User: Which surface of the target does this binder cover? The target is a DUF4351 domain-containing protein from an unclassified Chamaesiphon, possibly just one domain of it, and the binder is an 81-residue minibinder.

Target: MADYRLRVYRRFPQKRMVQVVIYLRPTDSPLAYETAFRLENLECRFNVVRIWEVEPEVFLATPGLLPYAVLSRTDAPEGMLRQVVSRLEELPNSASKNDLIAATSILGGLTLEGDTIRRVIRSEMMRESVIYQEIEQQGELKQAQFLILRQLNRRVGNLSLELETQVKALPLVRLDDLGEALLDFERVGDLVLWLDADLS

Starting binder: EFRIILIEPTPEGNSTTFLFIFRDDDGDEFFVALPVKRNGDNYRIDKLSVAFGDNMSLEDLFRLLPLALLETRRVLEERRR

The predicted pose of the binder on its target:
Amino acid sequence: MADYRLRVYRRFPQKRMVQVVIYLRPTDSPLAYETAFRLENLECRFNVVRIWEVEPEVFLATPGLLPYAVLSRTDAPEGMLRQVVSRLEELPNSASKNDLIAATSILGGLTLEGDTIRRVIRSEMMRESVIYQEIEQQGELKQAQFLILRQLNRRVGNLSLELETQVKALPLVRLDDLGEALLDFERVGDLVLWLDADLS
Amino acid sequence: EFRIILIEPTPEGNSTTFLFIFRDDDGDEFFVALPVKRNGDNYRIDKLSVAFGDNMSLEDLFRLLPLALLETRRVLEERRR
């Protein structure tokens, strides 16, 4: 529990330290209620946040704190996740919004099963949502890009870097559409026309 | 913005503690300790700790937590290969 402080102390022994320990889920360990420890000529003090004891309104009041609400004092963490995701969807698209969505998924995974989190995020977000695609970034989008590019190479030959980049820039919904359309392609010109028709 | 300066995994029986050092644009350093417990084929995280020389802003805390969690997950997934 406190041994990480010895590693920080060894690396930077002259620094004055403010420490916060954040407990992310309930534990029966008495260490979760300690605010200090002692070693021979050393005493370290730290602030303890037990997130399950914090009222959800504290986290819901500020968009930057929304991801923690799932771990707060609530009888219904799945319902809280729905509320958080709905509020995050209302934010303007930005790097900060994407960070908050990623944080919500990661922190929610500490108390909810991963399938539940994915289901809730999908049910609260539109399929065309950029935020939804970024939460699924390791899975669906990259797999769709890989499969579509492999199929295109088999249908029309090697793509130029420019065309490959254009295909990778498509949202998942458009990649699915391309996956159906490419079945009728015979040459690379068919891909170019398809991409240009979407713009016009 | 935060840069990762160090990632130091330290195994301790059934647990591995990841120590992160982040540095912001002002040169201030932030230490995150993330104990990860093995639970069968999965990993479990119950807490984390942040240490810094000055007060940490809430924005900094929120930016550090996902970075540490994502990088820990990436390292653990690479070791499973």

Reply: It covers a strand edge and the helices on either side. The binder's fifth strand pairs with target V18, V20 and I22 through backbone hydrogen bonds. Its sheet rests against target Y4, V8, R11 and F12, and its helix lies across target L65, Y68, A103, I106 and L107. All structures and binding effects here are computed, not measured.

User: The first mutant edits the binder from I to V at position 21, L to R at 48 and L to K at 70. The old residues touch target R11, I22 and I106, respectively. What happens?

Reply: Predicted binding is reduced, so the starting design remains the incumbent, the best so far. No reliable pose emerges. Charging two nonpolar contacts may be costly, but the edits cannot be judged separately.

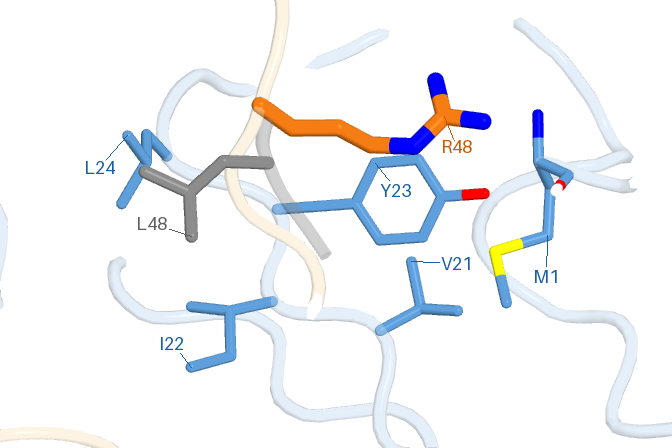
L to R at position 48 near target I22 and L24, with the old side chain gray, the new one orange and target residues blue. The close-ups each come from a single predicted structure, whose polar contacts are dashed; the text goes by what most predictions agree on, which may be fewer bonds.

User: What about F to E at position 62? This helix residue sits against target L65 and Y68.

Reply: The predicted effect is strongly negative, and the binder cannot be placed with confidence. That greasy patch probably offers a carboxylate nothing in return for shedding its water.

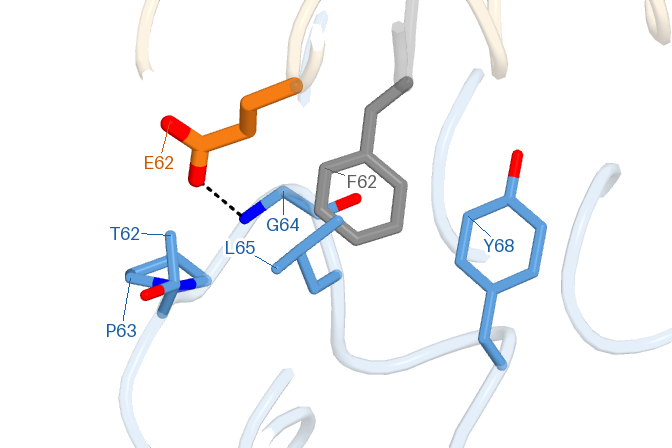
F to E at position 62, with target G64, L65 and Y68.

User: Take E to D at position 8, A to I at 33 and L to Y at 69. Binder E8 has no lasting contact, A33 touches target Y4, and L69 touches target I106 and L107.

Reply: Together they reduce predicted binding. D8 forms salt bridges with target R7 and R11, and I33 adds target V8, but Y69 loses target L107. The ring may fit poorly, though no edit is tested alone.

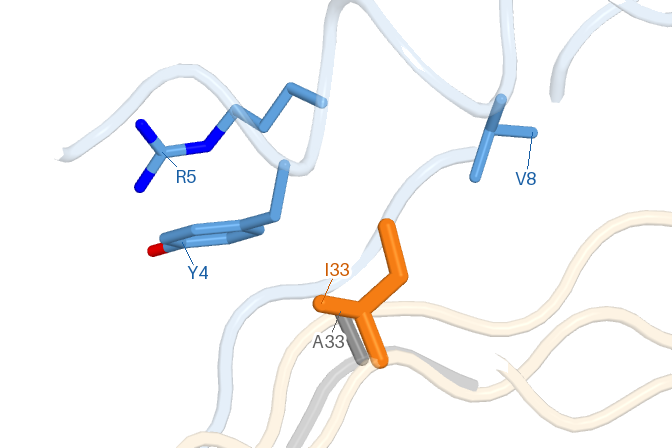
A to I at position 33, with target Y4, R5 and V8.

User: And A to S at position 51, in the pairing strand, where alanine grazes target M17, V18 and Q19?

Reply: Predicted binding is essentially unchanged. Serine grazes the same residues, and its hydroxyl apparently finds no useful partner. The incumbent stays.

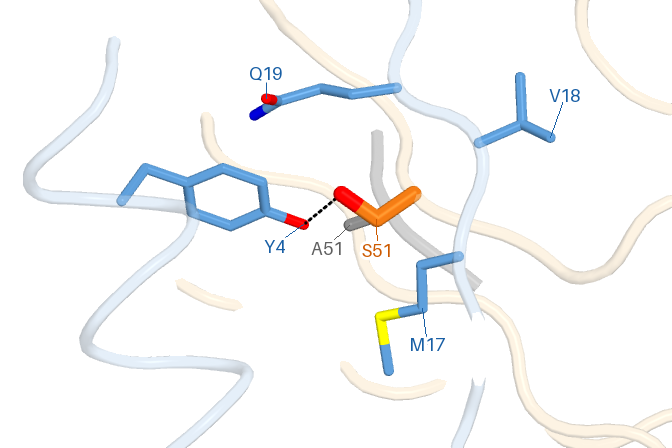
A to S at position 51, with target M17, V18 and Q19.

User: How does L to I at position 69 fare? The leucine leans on target I106 and L107.

Reply: The predicted effect is neutral, and the edit is not kept. Isoleucine holds both contacts, suggesting that either aliphatic shape serves.

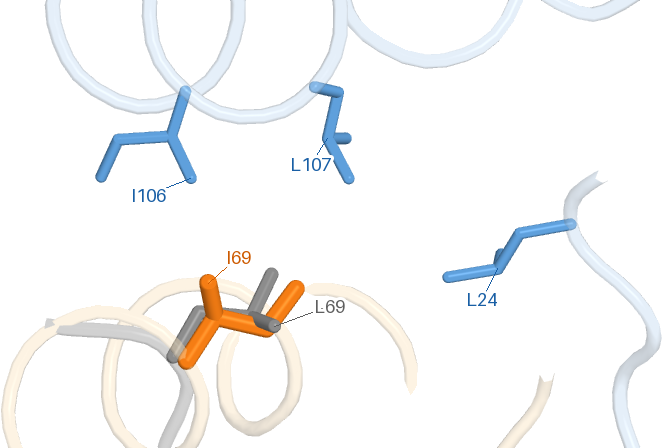
L to I at position 69, old binder overlaid on the new pose, with target I106 and L107.

User: Another mutant has S to K at position 49, N to D at 55 and F to V at 62. Binder S49 touches target Y4, N55 brushes target V18, and F62 meets target L65 and Y68.

Reply: The predicted effect is negative, with no trustworthy pose. Valine may be too short for the space at 62, but either new charge could also contribute.

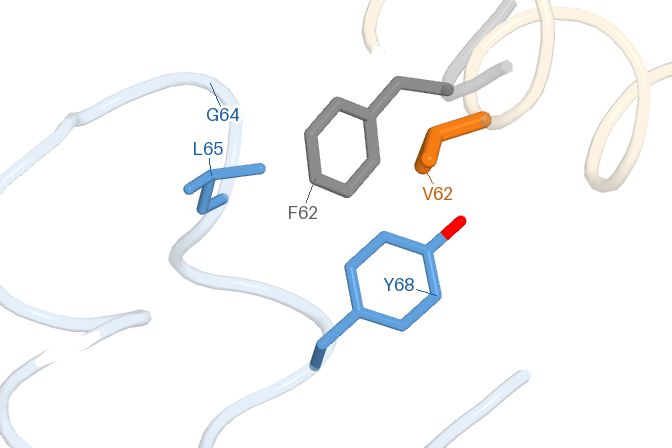
F to V at position 62, overlaid on the earlier pose, with target L65 and Y68.

User: What does F to M at position 62 do, again replacing the ring against target L65 and Y68?

Reply: Predicted binding is greatly improved, and this mutant becomes the incumbent. M62 packs against target I22 and Y68 and makes a hydrogen bond, involving backbone, with Y68. Binder L58 gains target V20, while binder R44 and L65 ease away from target R25 and Y68. A long, flexible, nonpolar chain probably fits between the target's strand and helix better than a rigid ring.

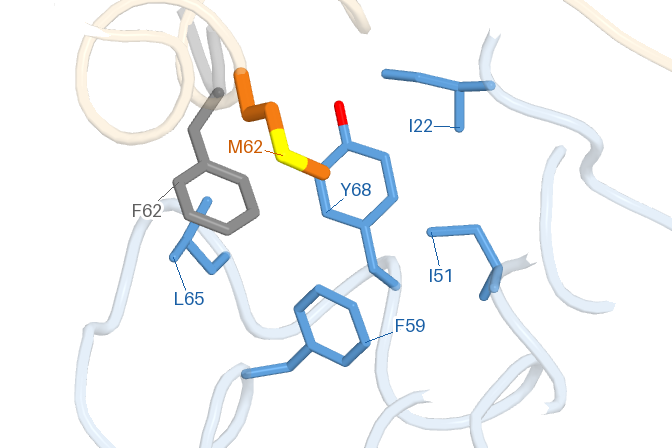
F to M at position 62, old binder overlaid on the new pose, with target I22, L65 and Y68.

User: With M62 in place, consider T to D at position 10, V to F at 50 and R to Q at 73. Binder T10 skims target R7, V50 pairs with the backbone of target V20, and R73 rests on target I106.

Reply: Predicted binding is sharply reduced. D10 forms a salt bridge with target R7 but approaches the like-charged target D3. F50 keeps its pairing and reaches target I22, while Q73 nearly leaves target I106. Repulsion, crowding or lost helix packing could each be responsible.

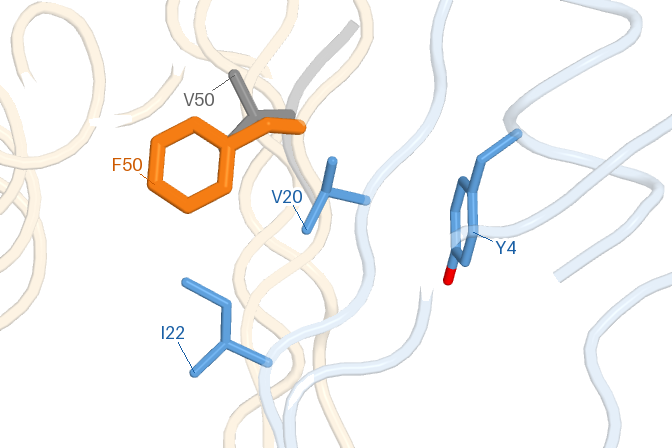
V to F at position 50, with target Y4, V20 and I22.

User: What about L to F at position 65? This binder leucine now only brushes target I22 and Y68.

Reply: The predicted effect is large and negative. F65 packs against target L24 and Y68, and contacts shift along the binder's helix, with L70 losing target I106. The ring probably needs more room than the site offers.

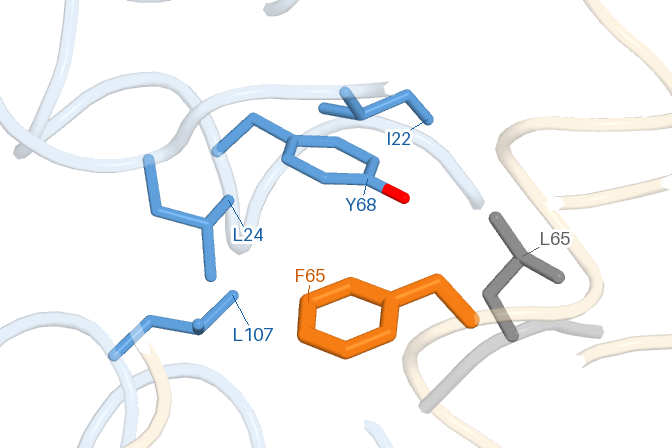
L to F at position 65, with target I22, L24 and Y68.

User: Suppose L to F at position 65 comes with I to F at 45 and V to E at 50. Binder L65 grazes target I22 and Y68, I45 grazes target L24, R25 and L110, and V50 pairs with target V20.

Reply: Predicted binding is again greatly reduced, now without a credible pose. F65 is damaging by itself, so this says little about the other edits.

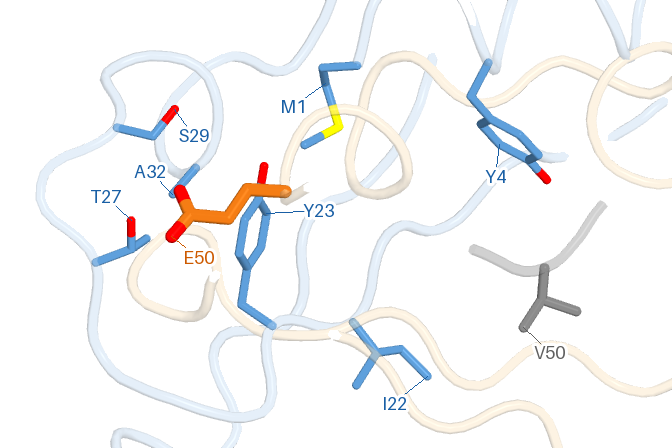
V to E at position 50, overlaid on the earlier pose, with target Y4, I22 and Y23.

User: And L to W at position 58, where the binder's helix meets target V20?

Reply: That has a strongly negative predicted effect. W58 touches target V49 instead, and binder L61 takes over target V20. The bulky indole seems to displace packing that leucine supports.

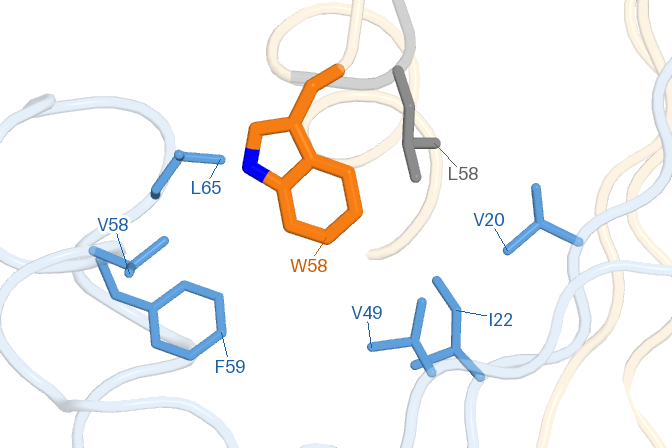
L to W at position 58, with target V20, I22 and V49.

User: How about S to D at position 49, which touches target Y4?

Reply: Predicted binding is about the same, so the incumbent holds. D49 adds a hydrogen bond to target Y4, while binder L48 loses its packing on target I22. The gain may be offset by that loss or by the cost of desolvating aspartate.

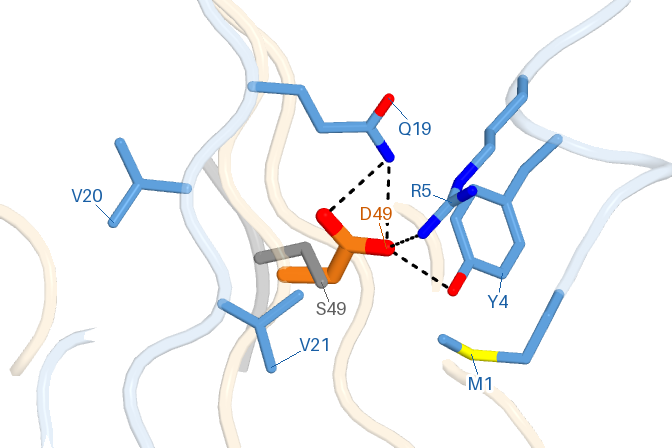
S to D at position 49, with target Y4, Q19 and V21.

User: Now take L to E at position 19, F to W at 52 and R to W at 73. Binder L19 skims target Y4, F52 pairs with target V18 and packs against V18 and V20, and R73 touches target I106.

Reply: The net predicted effect is neutral, and none is carried forward. Both tryptophans preserve the old contacts, and E19 only grazes target R7. These sites may have room to spare, although opposing effects could cancel.

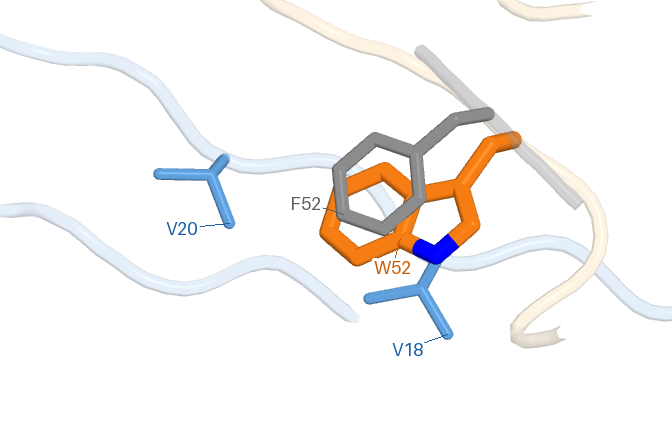
F to W at position 52, with target V18 and V20.

User: What about L to D at position 6, L to I at 48 and R to Q at 63? Binder L6 has no stable contact, L48 pairs with and packs against target I22, and R63 touches target G64 and L65.

Reply: Predicted binding is improved, and all three edits enter the incumbent. D6 forms a salt bridge with target R7. I48 keeps the backbone bond but packs against target L24, and Q63 adds target T62. Charge pairing and a strand-favoring, beta-branched residue are plausible reasons, but no edit can take the credit alone.

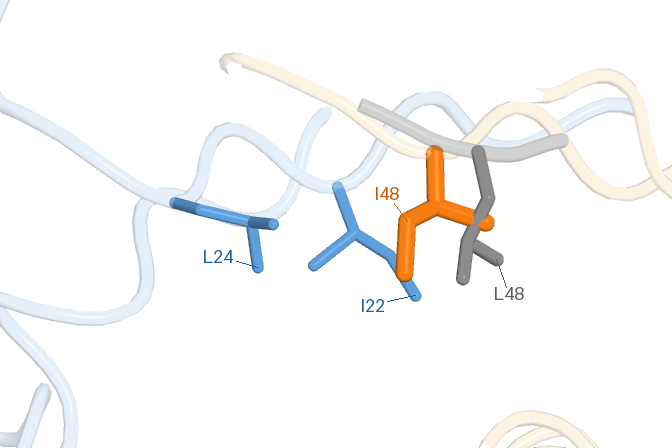
L to I at position 48, with target I22 and L24.

User: From there, consider P to V at position 66, E to R at 71 and E to R at 78. The proline sits on target A103, and neither glutamate has a persistent target contact.

Reply: Predicted binding is heavily reduced. V66 touches target Y68 as well as A103, and neither arginine finds a steady partner. Binder L58 loses target V20, and Q63 loses target T62 and G64. Removing proline may reshape the helix, though the charge reversals could matter too.

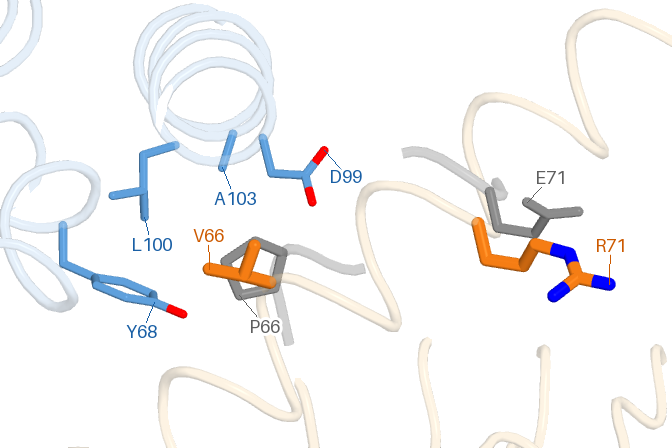
P to V at position 66 and E to R at 71, with target Y68, D99, L100 and A103.

User: And E to G at position 8, L to V at 19 and M to P at 62? In the incumbent, E8 forms a salt bridge with target R7, L19 touches target Y4 and R7, and M62 lies against target I22 and Y68.

Reply: The predicted effect is negative by a wide margin. The pose shifts, and P62 meets target P67, Y68 and L100 but misses I22. G8 has only a backbone hydrogen bond to target R7, and V19 retains just target Y4. Losing methionine's reach is a likely cause, though not an isolated one.

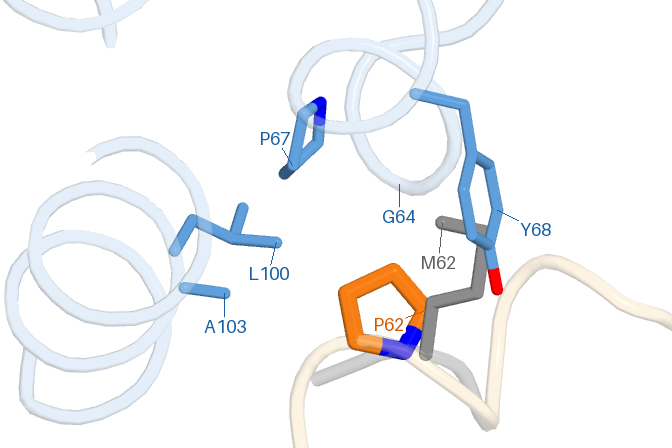
M to P at position 62, old binder overlaid on the new pose, with target P67, Y68 and L100.

User: What does A to D at position 33 do to a residue resting on target Y4?

Reply: It leaves predicted binding practically unchanged and is not kept. D33 still touches target Y4, perhaps with its charge open to water.

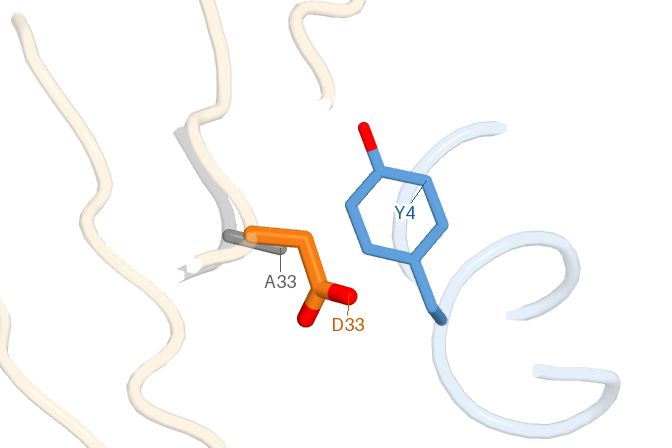
A to D at position 33, with target Y4.

User: And G to P at position 53, where the pairing strand lightly touches target F12 and R16?

Reply: Predicted binding is unchanged, or nearly so. P53 packs against target M17, apparently to little benefit, and the incumbent stands.

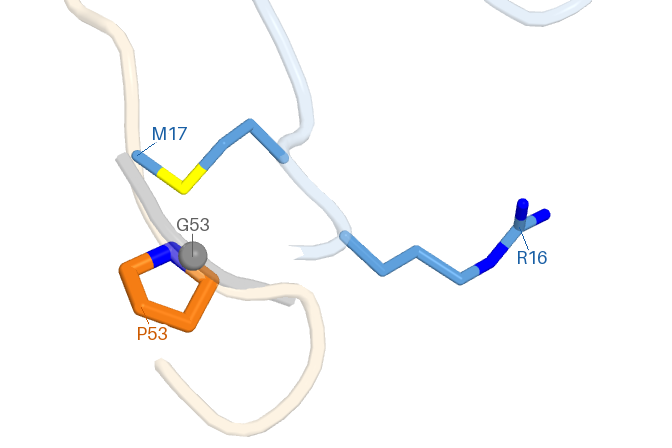
G to P at position 53, with target R16 and M17.

User: Which design is best overall, and what does this target want?

Reply: The best carries F to M at position 62, L to D at 6, L to I at 48 and R to Q at 63. Its predicted binding is greatly improved over the start, and its modelled interface is confident.

Final binder: EFRIIDIEPTPEGNSTTFLFIFRDDDGDEFFVALPVKRNGDNYRIDKISVAFGDNMSLEDLMQLLPLALLETRRVLEERRR

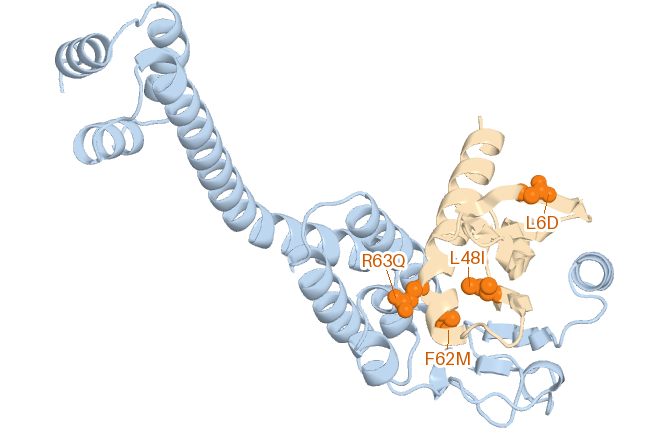
The final complex, with the target pale blue, the binder pale orange and side chains that differ from the start as orange spheres.

The predictions favor a paired strand with closely fitted nonpolar packing beside it. Binder D46, I48, V50, F52 and D54 make backbone hydrogen bonds to target L24, I22, V20, V18 and R16, respectively. The clearest side-chain preference is flexible methionine at binder position 62, against target I22 and Y68. Leucine is favored over a large aromatic at binder 58 and 65, and either leucine or isoleucine suits 69, by target L107.

Around that core, the best design sets acidic binder residues against target arginines: D6 and E8 against R7, E29 against R11, and D46 against R25. Their individual worth is untested. Binder positions 33, 49, 51 and 53 accept the single edits tried without predicted gain.

The predictions argue against glutamate at binder 62 and extra bulk at 58 or 65. Less certainly, since these edits come in groups, they disfavor valine or proline at 62, charges at 48, 50 or 70, and removing the proline at 66. They give no reason to add a contact that disturbs the fit of the binder's helix.